The starting design was a 71-residue minibinder, two helices joined by a loop, for which modeling found no dependable position on its target, competence protein ComG from Bacillaceae.

Target sequence: MMSVLFSAFLLHQIENYRLEKLFYHESDQQLELEVMMKYTWDTIHEELKEEKHVLTADIVFPTGNALVTTRDLGPEVEIIIVCSTQKGREYKATILYDKENYKVRAWYETI

Starting binder sequence: NSPISEIIAQIKKQLEIYKKMLEIFKKMLAEVPDDDPIAKFLAKRIIDWLEEYIKELEEMLEILEEMEEAQ

Predicted complex (target, then binder):
Amino acid sequence: MMSVLFSAFLLHQIENYRLEKLFYHESDQQLELEVMMKYTWDTIHEELKEEKHVLTADIVFPTGNALVTTRDLGPEVEIIIVCSTQKGREYKATILYDKENYKVRAWYETI
Amino acid sequence: NSPISEIIAQIKKQLEIYKKMLEIFKKMLAEVPDDDPIAKFLAKRIIDWLEEYIKELEEMLEILEEMEEAQ
Repeated sequence: MMSVLFSAFLLHQIENYRLEKLFYHESDQQLELEVMMKYTWDTIHEELKEEKHVLTADIVFPTGNALVTTRDLGPEVEIIIVCSTQKGREYKATILYDKENYKVRAWYETI
Repeated sequence: NSPISEIIAQIKKQLEIYKKMLEIFKKMLAEVPDDDPIAKFLAKRIIDWLEEYIKELEEMLEILEEMEEAQ
């Protein structure tokens, strides 16, 4: 009798707390955005090292998409990557890349 | 026992996925060339988040398994 009531009480407390944390982890879109950003940057960076033309692109993922735009600034190129989830959460980064030295000069993240 | 067992099974499935992702990104970090600090930074941040998620899920799983055994 007492152990059944004790177990029911513990289950209720844990369900209220742990189920909220479980749902939070299942709906956390930030990890999805970071994985999309990493893949997109790796792809663009390889193209830059090979001196290919990096074009405006829309890269489609199961979790969303990444829009890449570039602007040639002469000795540098500006690359803007906007990752979006299917629910509309966004992550934007701007990269200034030195074409002559094959190096990133700056990385800016925006809200 | 179905509700607790179902939650445990879902957590174990998520743990398997996150642990495989963690292995992949740890290999990626080890292979990042010295001239790509962005790739290194992103890989480290992803690894940190995966480790945090895994730790939280393992703690939750431990509690749920104790509850299941106490039934």

All structures and outcomes here were computed rather than measured, so every effect on binding is a prediction. Each variant carried binder substitutions and was compared with its parent, the working design, meaning the best so far.

## Variant 1

Change: Ile7→Met/Ile11→Phe/Glu56→Leu. Predicted hold on the target: looser. Two first-helix isoleucines became other hydrophobic residues and the second helix lost a charge, but the binder still lacked a reliable placement.

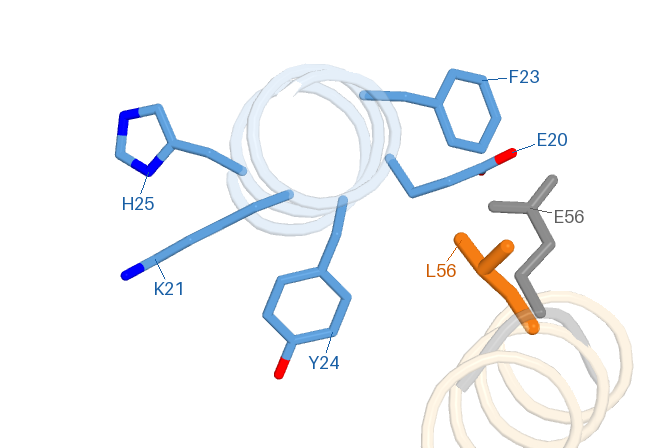
Glu56→Leu is shown with the old side chain gray, the new one orange, and target residues, including Glu20, Phe23 and Tyr24, blue. Here and below, any dashes link polar atoms that lie close in one sampled model; the text follows the consensus of the predictions, so the two can differ.

## Variant 2

Ile38→Arg/Tyr53→His/Met67→Phe on the target: a predicted impairment. All three lay in the second helix, and no trustworthy contacts emerged to explain the result.

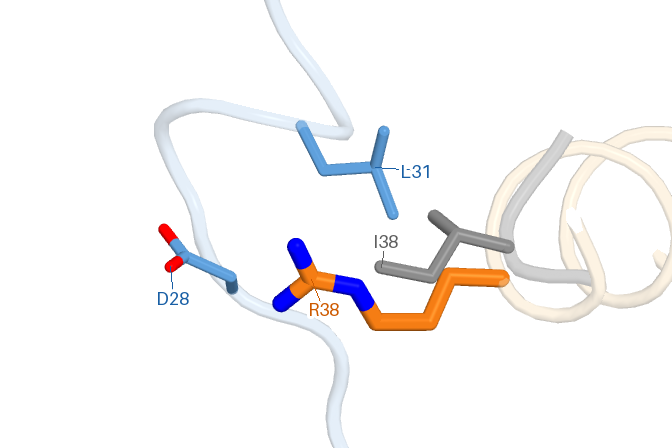
Ile38→Arg appears with target Asp28 and Leu31, the old binder overlaid on the new pose.

## Variant 3

Summary for Arg45→Asn/Ile46→Trp/Trp49→Tyr: a computed setback. Removing a charge and rearranging aromatic bulk in the second helix left the binding mode unresolved.

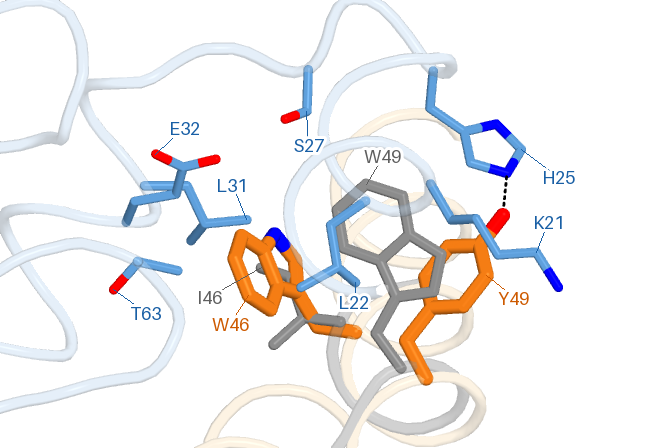
Ile46→Trp/Trp49→Tyr appears with target Ser27, Leu31 and Glu32, the old binder overlaid on the new pose.

## Variant 4

Tyr18→Trp/Phe25→Val/Ile38→Val seemed to diminish predicted affinity. These substitutions resized side chains on both helices without settling the binder at a site.

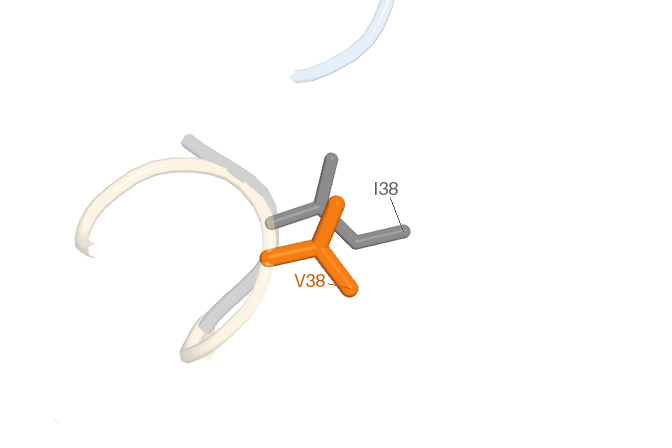
Ile38→Val appears with no target residue nearby, the old binder overlaid on the new pose.

## Variant 5

Change: Ile38→Val/Leu42→Ile. Modeled grip: looser. Both were conservative substitutions early in the second helix, and the placement remained too uncertain to interpret.

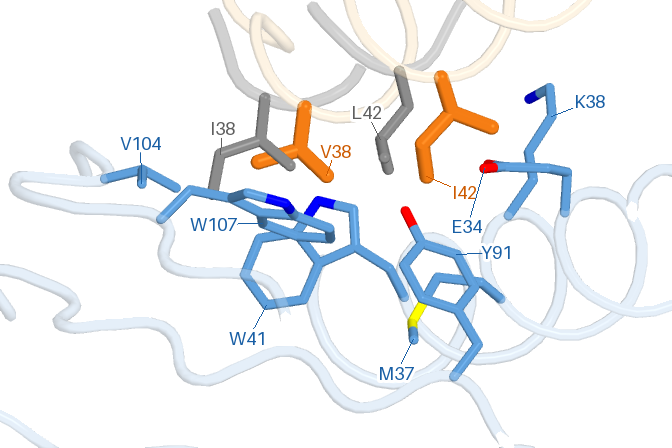
Ile38→Val/Leu42→Ile appears with target Met37, Lys38, Trp41 and Trp107.

## Variant 6

Gln10→Phe/Phe25→Tyr/Ile46→Tyr was predicted to impair binding. An extra aromatic ring on each helix produced no convincing interface.

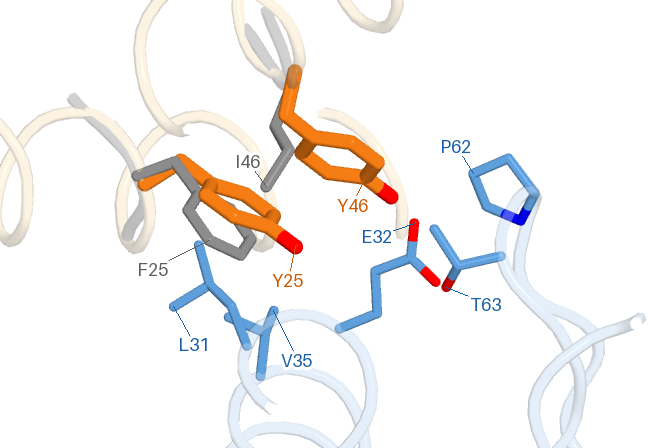
Phe25→Tyr/Ile46→Tyr appears with target Leu31, Glu32 and Val35, the old binder overlaid on the new pose.

## Variant 7

Summary for Ile4→Ala/Ala43→Leu/Glu56→Ser: a predicted setback. Hydrophobic bulk moved from the first helix to the second, again without reliable contacts.

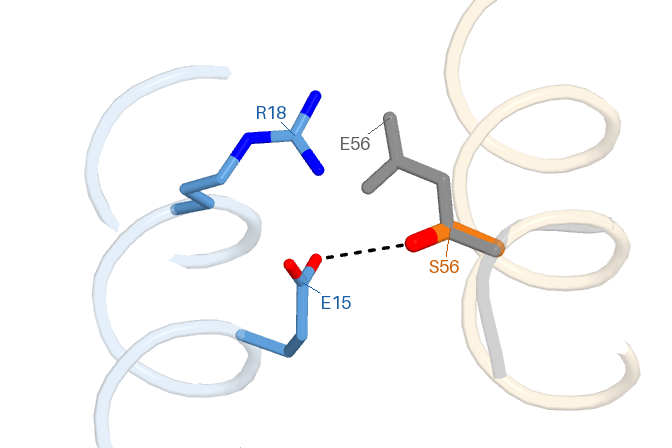
Glu56→Ser appears with target Glu15 and Arg18, the old binder overlaid on the new pose.

## Variant 8

Gln10→Arg/Arg45→His/Trp49→Phe appeared to lower computed affinity. A positive charge shifted to the first helix and a second-helix aromatic shrank, but the docking stayed ambiguous. The starting sequence remained the working design.

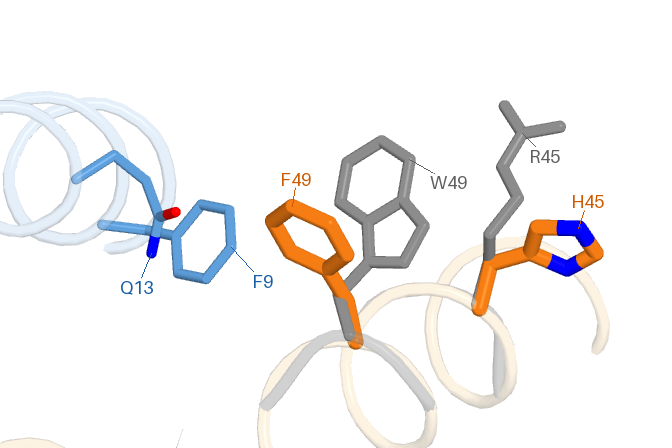
Arg45→His/Trp49→Phe appears with target Phe9 and Gln13, the old binder overlaid on the new pose.

## Variant 9

Change: Ala39→Gly/Phe41→His/Tyr53→Leu. Predicted hold on the target: tighter. With these second-helix substitutions, the binder took up a credible position. Its His41 formed a hydrogen bond to target Glu109, which a phenylalanine side chain could not do. Gly39 only grazed target Lys38 and Trp41, and Leu53 brushed target Ser27 and Leu31.

The new bond may have oriented the helix, or smaller side chains may have let it approach more closely. No substitution could be credited alone, and all three entered the working design.

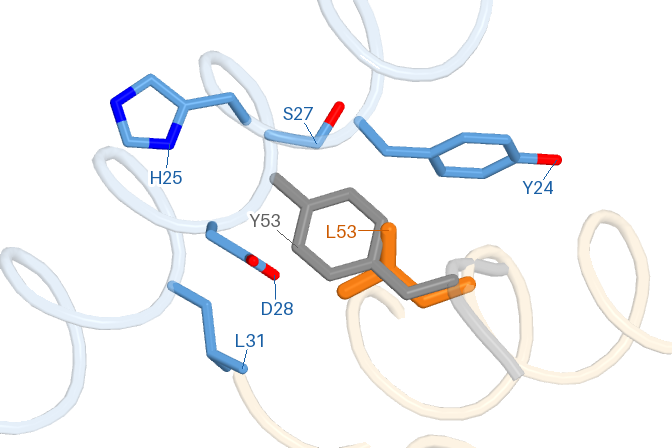
Tyr53→Leu appears with target Tyr24, Ser27, Asp28 and Leu31.

## Variant 10

Leu42→Lys/Leu53→Ala/Ala70→Glu on the target: a severe predicted impairment. The binder lost its defined position. In its second helix, Leu42 had rested against target Met37, Lys38 and Trp107, whereas Leu53 had made only glancing contacts and Ala70 no lasting ones.

Placing a charge among nonpolar groups and beside a target lysine was a plausible cause, although trimming Leu53 may also have mattered. The variant was discarded.

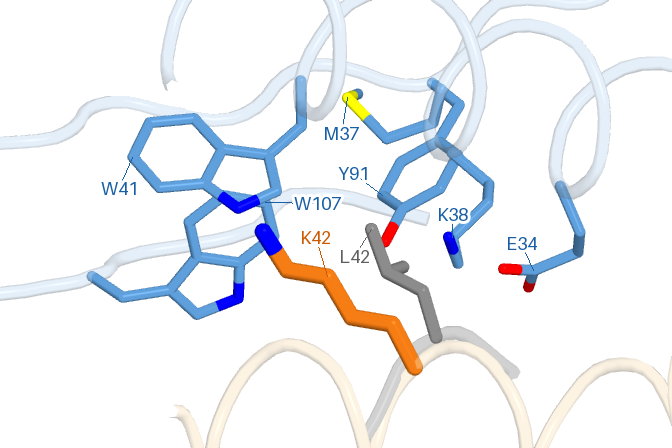
Leu42→Lys appears with target Met37, Lys38 and Trp107, the variant overlaid on the earlier design's pose.

## Variant 11

Summary for Gln14→Asp/Glu56→Leu/Glu59→Arg: a large predicted improvement. None of the old residues had consistently reached the target. On the second helix, Leu56 now lay against target Phe23 and Tyr24, and Arg59 formed a salt bridge with target Glu20. On the first, Asp14 lightly touched target Tyr24. Binder Tyr18 also gained packing and a hydrogen bond with that tyrosine, and binder Trp49 met target Glu34.

Leucine probably suited the aromatic patch better than glutamate, which is costly to strip of water. Yet Glu56→Leu had not rescued Variant 1, so any benefit apparently depended on the surrounding sequence. All three substitutions were kept.

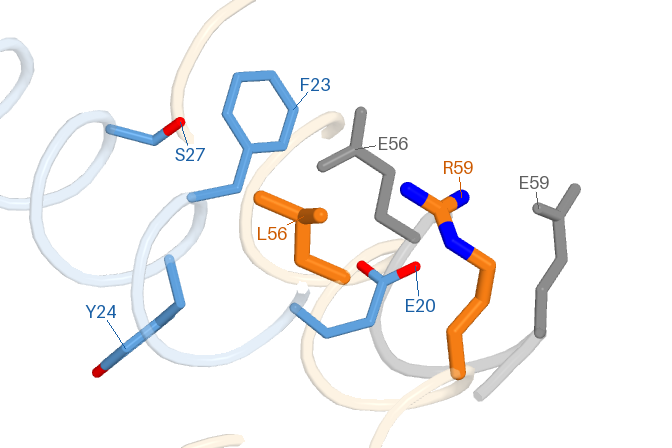
Glu56→Leu/Glu59→Arg appears with target Glu20, Phe23 and Tyr24.

## Variant 12

Met21→Gln/Pro33→Glu/Ile38→Val seemed to enhance predicted affinity. Gln21, in the first helix, skimmed target Leu31 as methionine had. In the loop, Glu33 just reached target Lys49, where proline had lacked a steady partner. Val38, in the second helix, retained isoleucine's contacts with target Trp41, Ile95, Val104 and Trp107, while binder Leu42 lost its packing against Trp107.

Charge attraction at the loop may have helped, but the contacts offered no clear explanation. The variant became the working design.

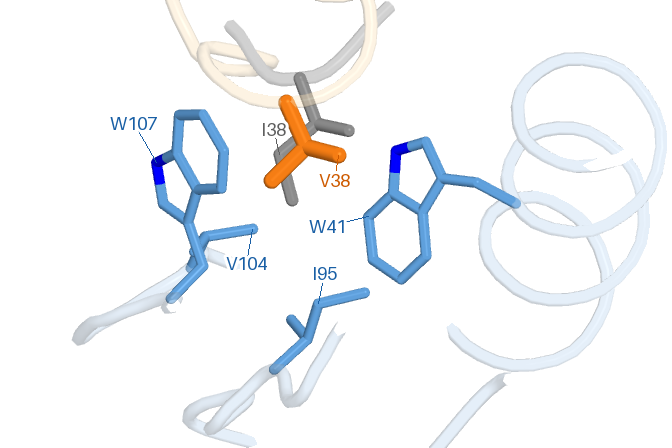
Ile38→Val appears with target Trp41, Ile95, Val104 and Trp107.

## Variant 13

Change: Tyr18→Glu/His41→Ile/Met67→His. Modeled grip: much looser. First-helix Tyr18 had hydrogen-bonded to target Tyr24 and Asp28 while lying against Tyr24 and Leu31. Glutamate kept only the bond to Tyr24 and brought a negative charge close to Asp28. On the second helix, Ile41 preserved contact with target Trp107 but lost the bond to Glu109, and residue 67 moved from target Gln13 to Leu10.

Binder Arg45 and Trp49 also lost packing against target Glu34, as did Leu53 against target Asp28, and new contacts elsewhere did not compensate. Repulsion and lost hydrogen bonds may both have contributed. Nothing was carried forward.

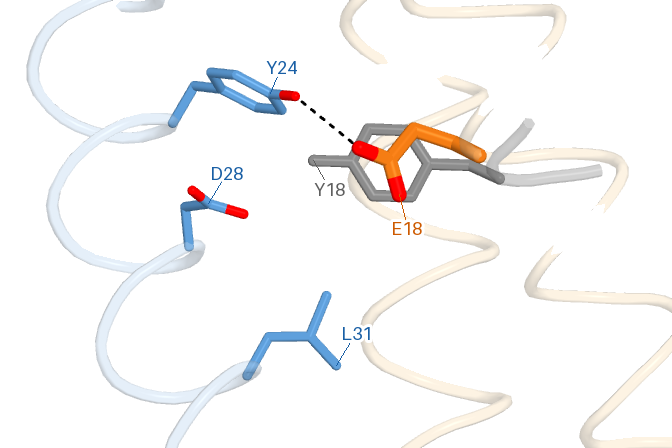
Tyr18→Glu appears with target Tyr24, Asp28 and Leu31.

## Variant 14

Pro37→Val/Ala43→Asp on the target: a predicted improvement. Near the start of the second helix, Val37 sat against target Val104 as proline had. Asp43 kept alanine's contact with target Lys38 and added a salt bridge to it. That pairing was the likelier explanation, although replacing proline could also have affected the backbone. Both substitutions were retained.

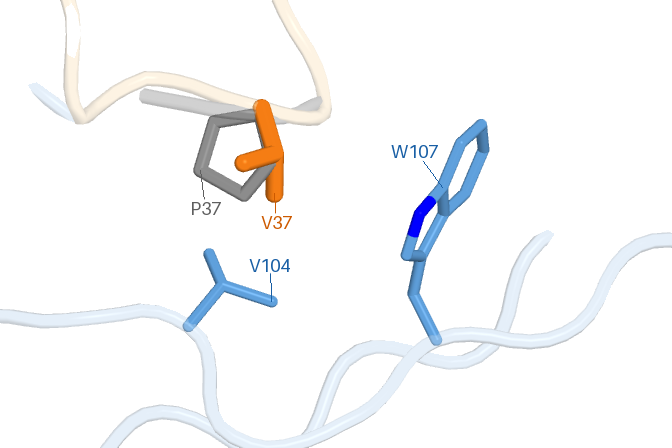
Pro37→Val appears with target Val104 and Trp107.

## Variant 15

Summary for Glu33→Tyr/Ile46→Tyr: a major computed setback. Loop residue 33 exchanged what had become a salt bridge with target Lys49 for packing against Glu46 and Lys49 and a hydrogen bond to Glu46. In the second helix, binder Ile46 had fitted against target Glu34, Val35 and Lys38, and tyrosine there traded Lys38 for Leu31.

Farther along, binder Leu53 lost packing against target Asp28 and Leu31, as did Arg59 against target Glu20. The larger ring may have levered the helix away, compounding the loss of the salt bridge. The working design stayed unchanged.

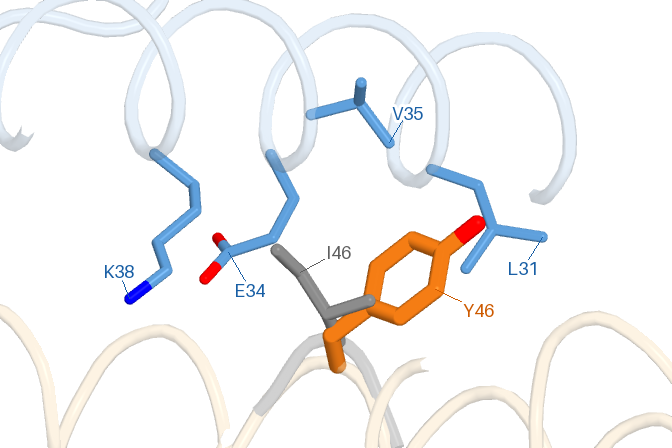
Ile46→Tyr appears with target Leu31, Glu34, Val35 and Lys38.

## Variant 16

Ile11→Phe/Trp49→Leu/Arg59→Glu appeared to raise predicted affinity. First-helix Phe11 grazed target Tyr17, where isoleucine had made no lasting contact. In the second helix, Leu49 kept tryptophan's contacts with target Ser27, Gln30 and Glu34 and added Leu31. Binder Leu56 gained packing against target Glu20 and Tyr24, while Met67 and Ala70 lost theirs against target Gln13 and Phe6, respectively.

Restoring Glu59 preserved packing against target Glu20 but replaced the salt bridge with neighboring like charges. A closer fit around Leu49 may have outweighed that cost, though the effects were not separated. All three substitutions were kept.

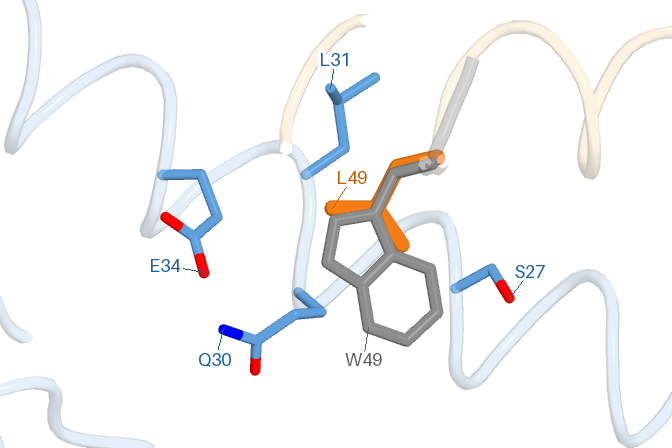
Trp49→Leu appears with target Ser27, Gln30, Leu31 and Glu34.

## The resulting interface

Variant 16 was the best design overall, with a confidently modeled interface and far better predicted binding than the start.

Final binder sequence: NSPISEIIAQFKKDLEIYKKQLEIFKKMLAEVEDDDVVGKHLDKRIIDLLEELIKLLEEMLEILEEMEEAQ

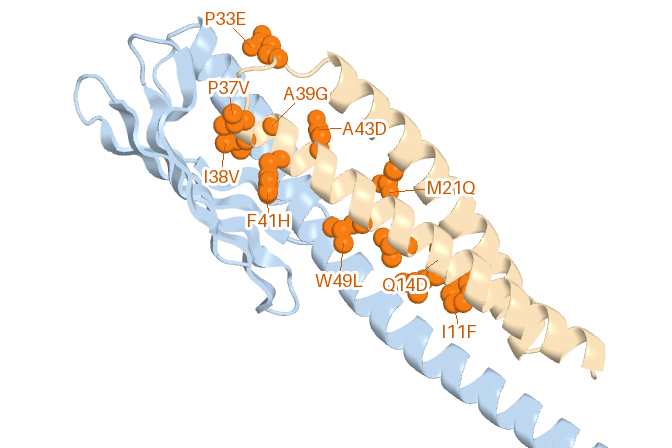
The final complex shows the target in pale blue, the binder in pale orange, and side chains that differ from the start as orange spheres.

The predictions favored a second helix presenting aliphatic side chains along the target's helical face. At one end, binder Val37 and Val38 covered the patch formed by target Trp41, Val104 and Trp107, with His41 also against Trp107. Binder Leu42, Ile46, Leu49, Leu50 and Leu53 followed the target from Lys38 back to Tyr24, and binder Leu56, Leu57, Met60, Ile63 and Leu64 covered the stretch around target Tyr24, Phe23 and Tyr17. The first helix contributed aromatic rings: Phe25 against target Val35, and Tyr18 against target Tyr24 and Leu31 with a hydrogen bond to Asp28.

Around this strip, the predictions favored complementary polar groups: acids at binder positions 33 and 43 for target Lys49 and Lys38, and arginine at 45 for target Glu34 and Glu109. Binder Asp14, Asp36 and Glu66 added hydrogen bonds, whereas the salt bridge at 59 appeared dispensable. Although every variant combined substitutions, the predictions argued against lysine at binder position 42, an acid at 18, and a bulky ring at 46.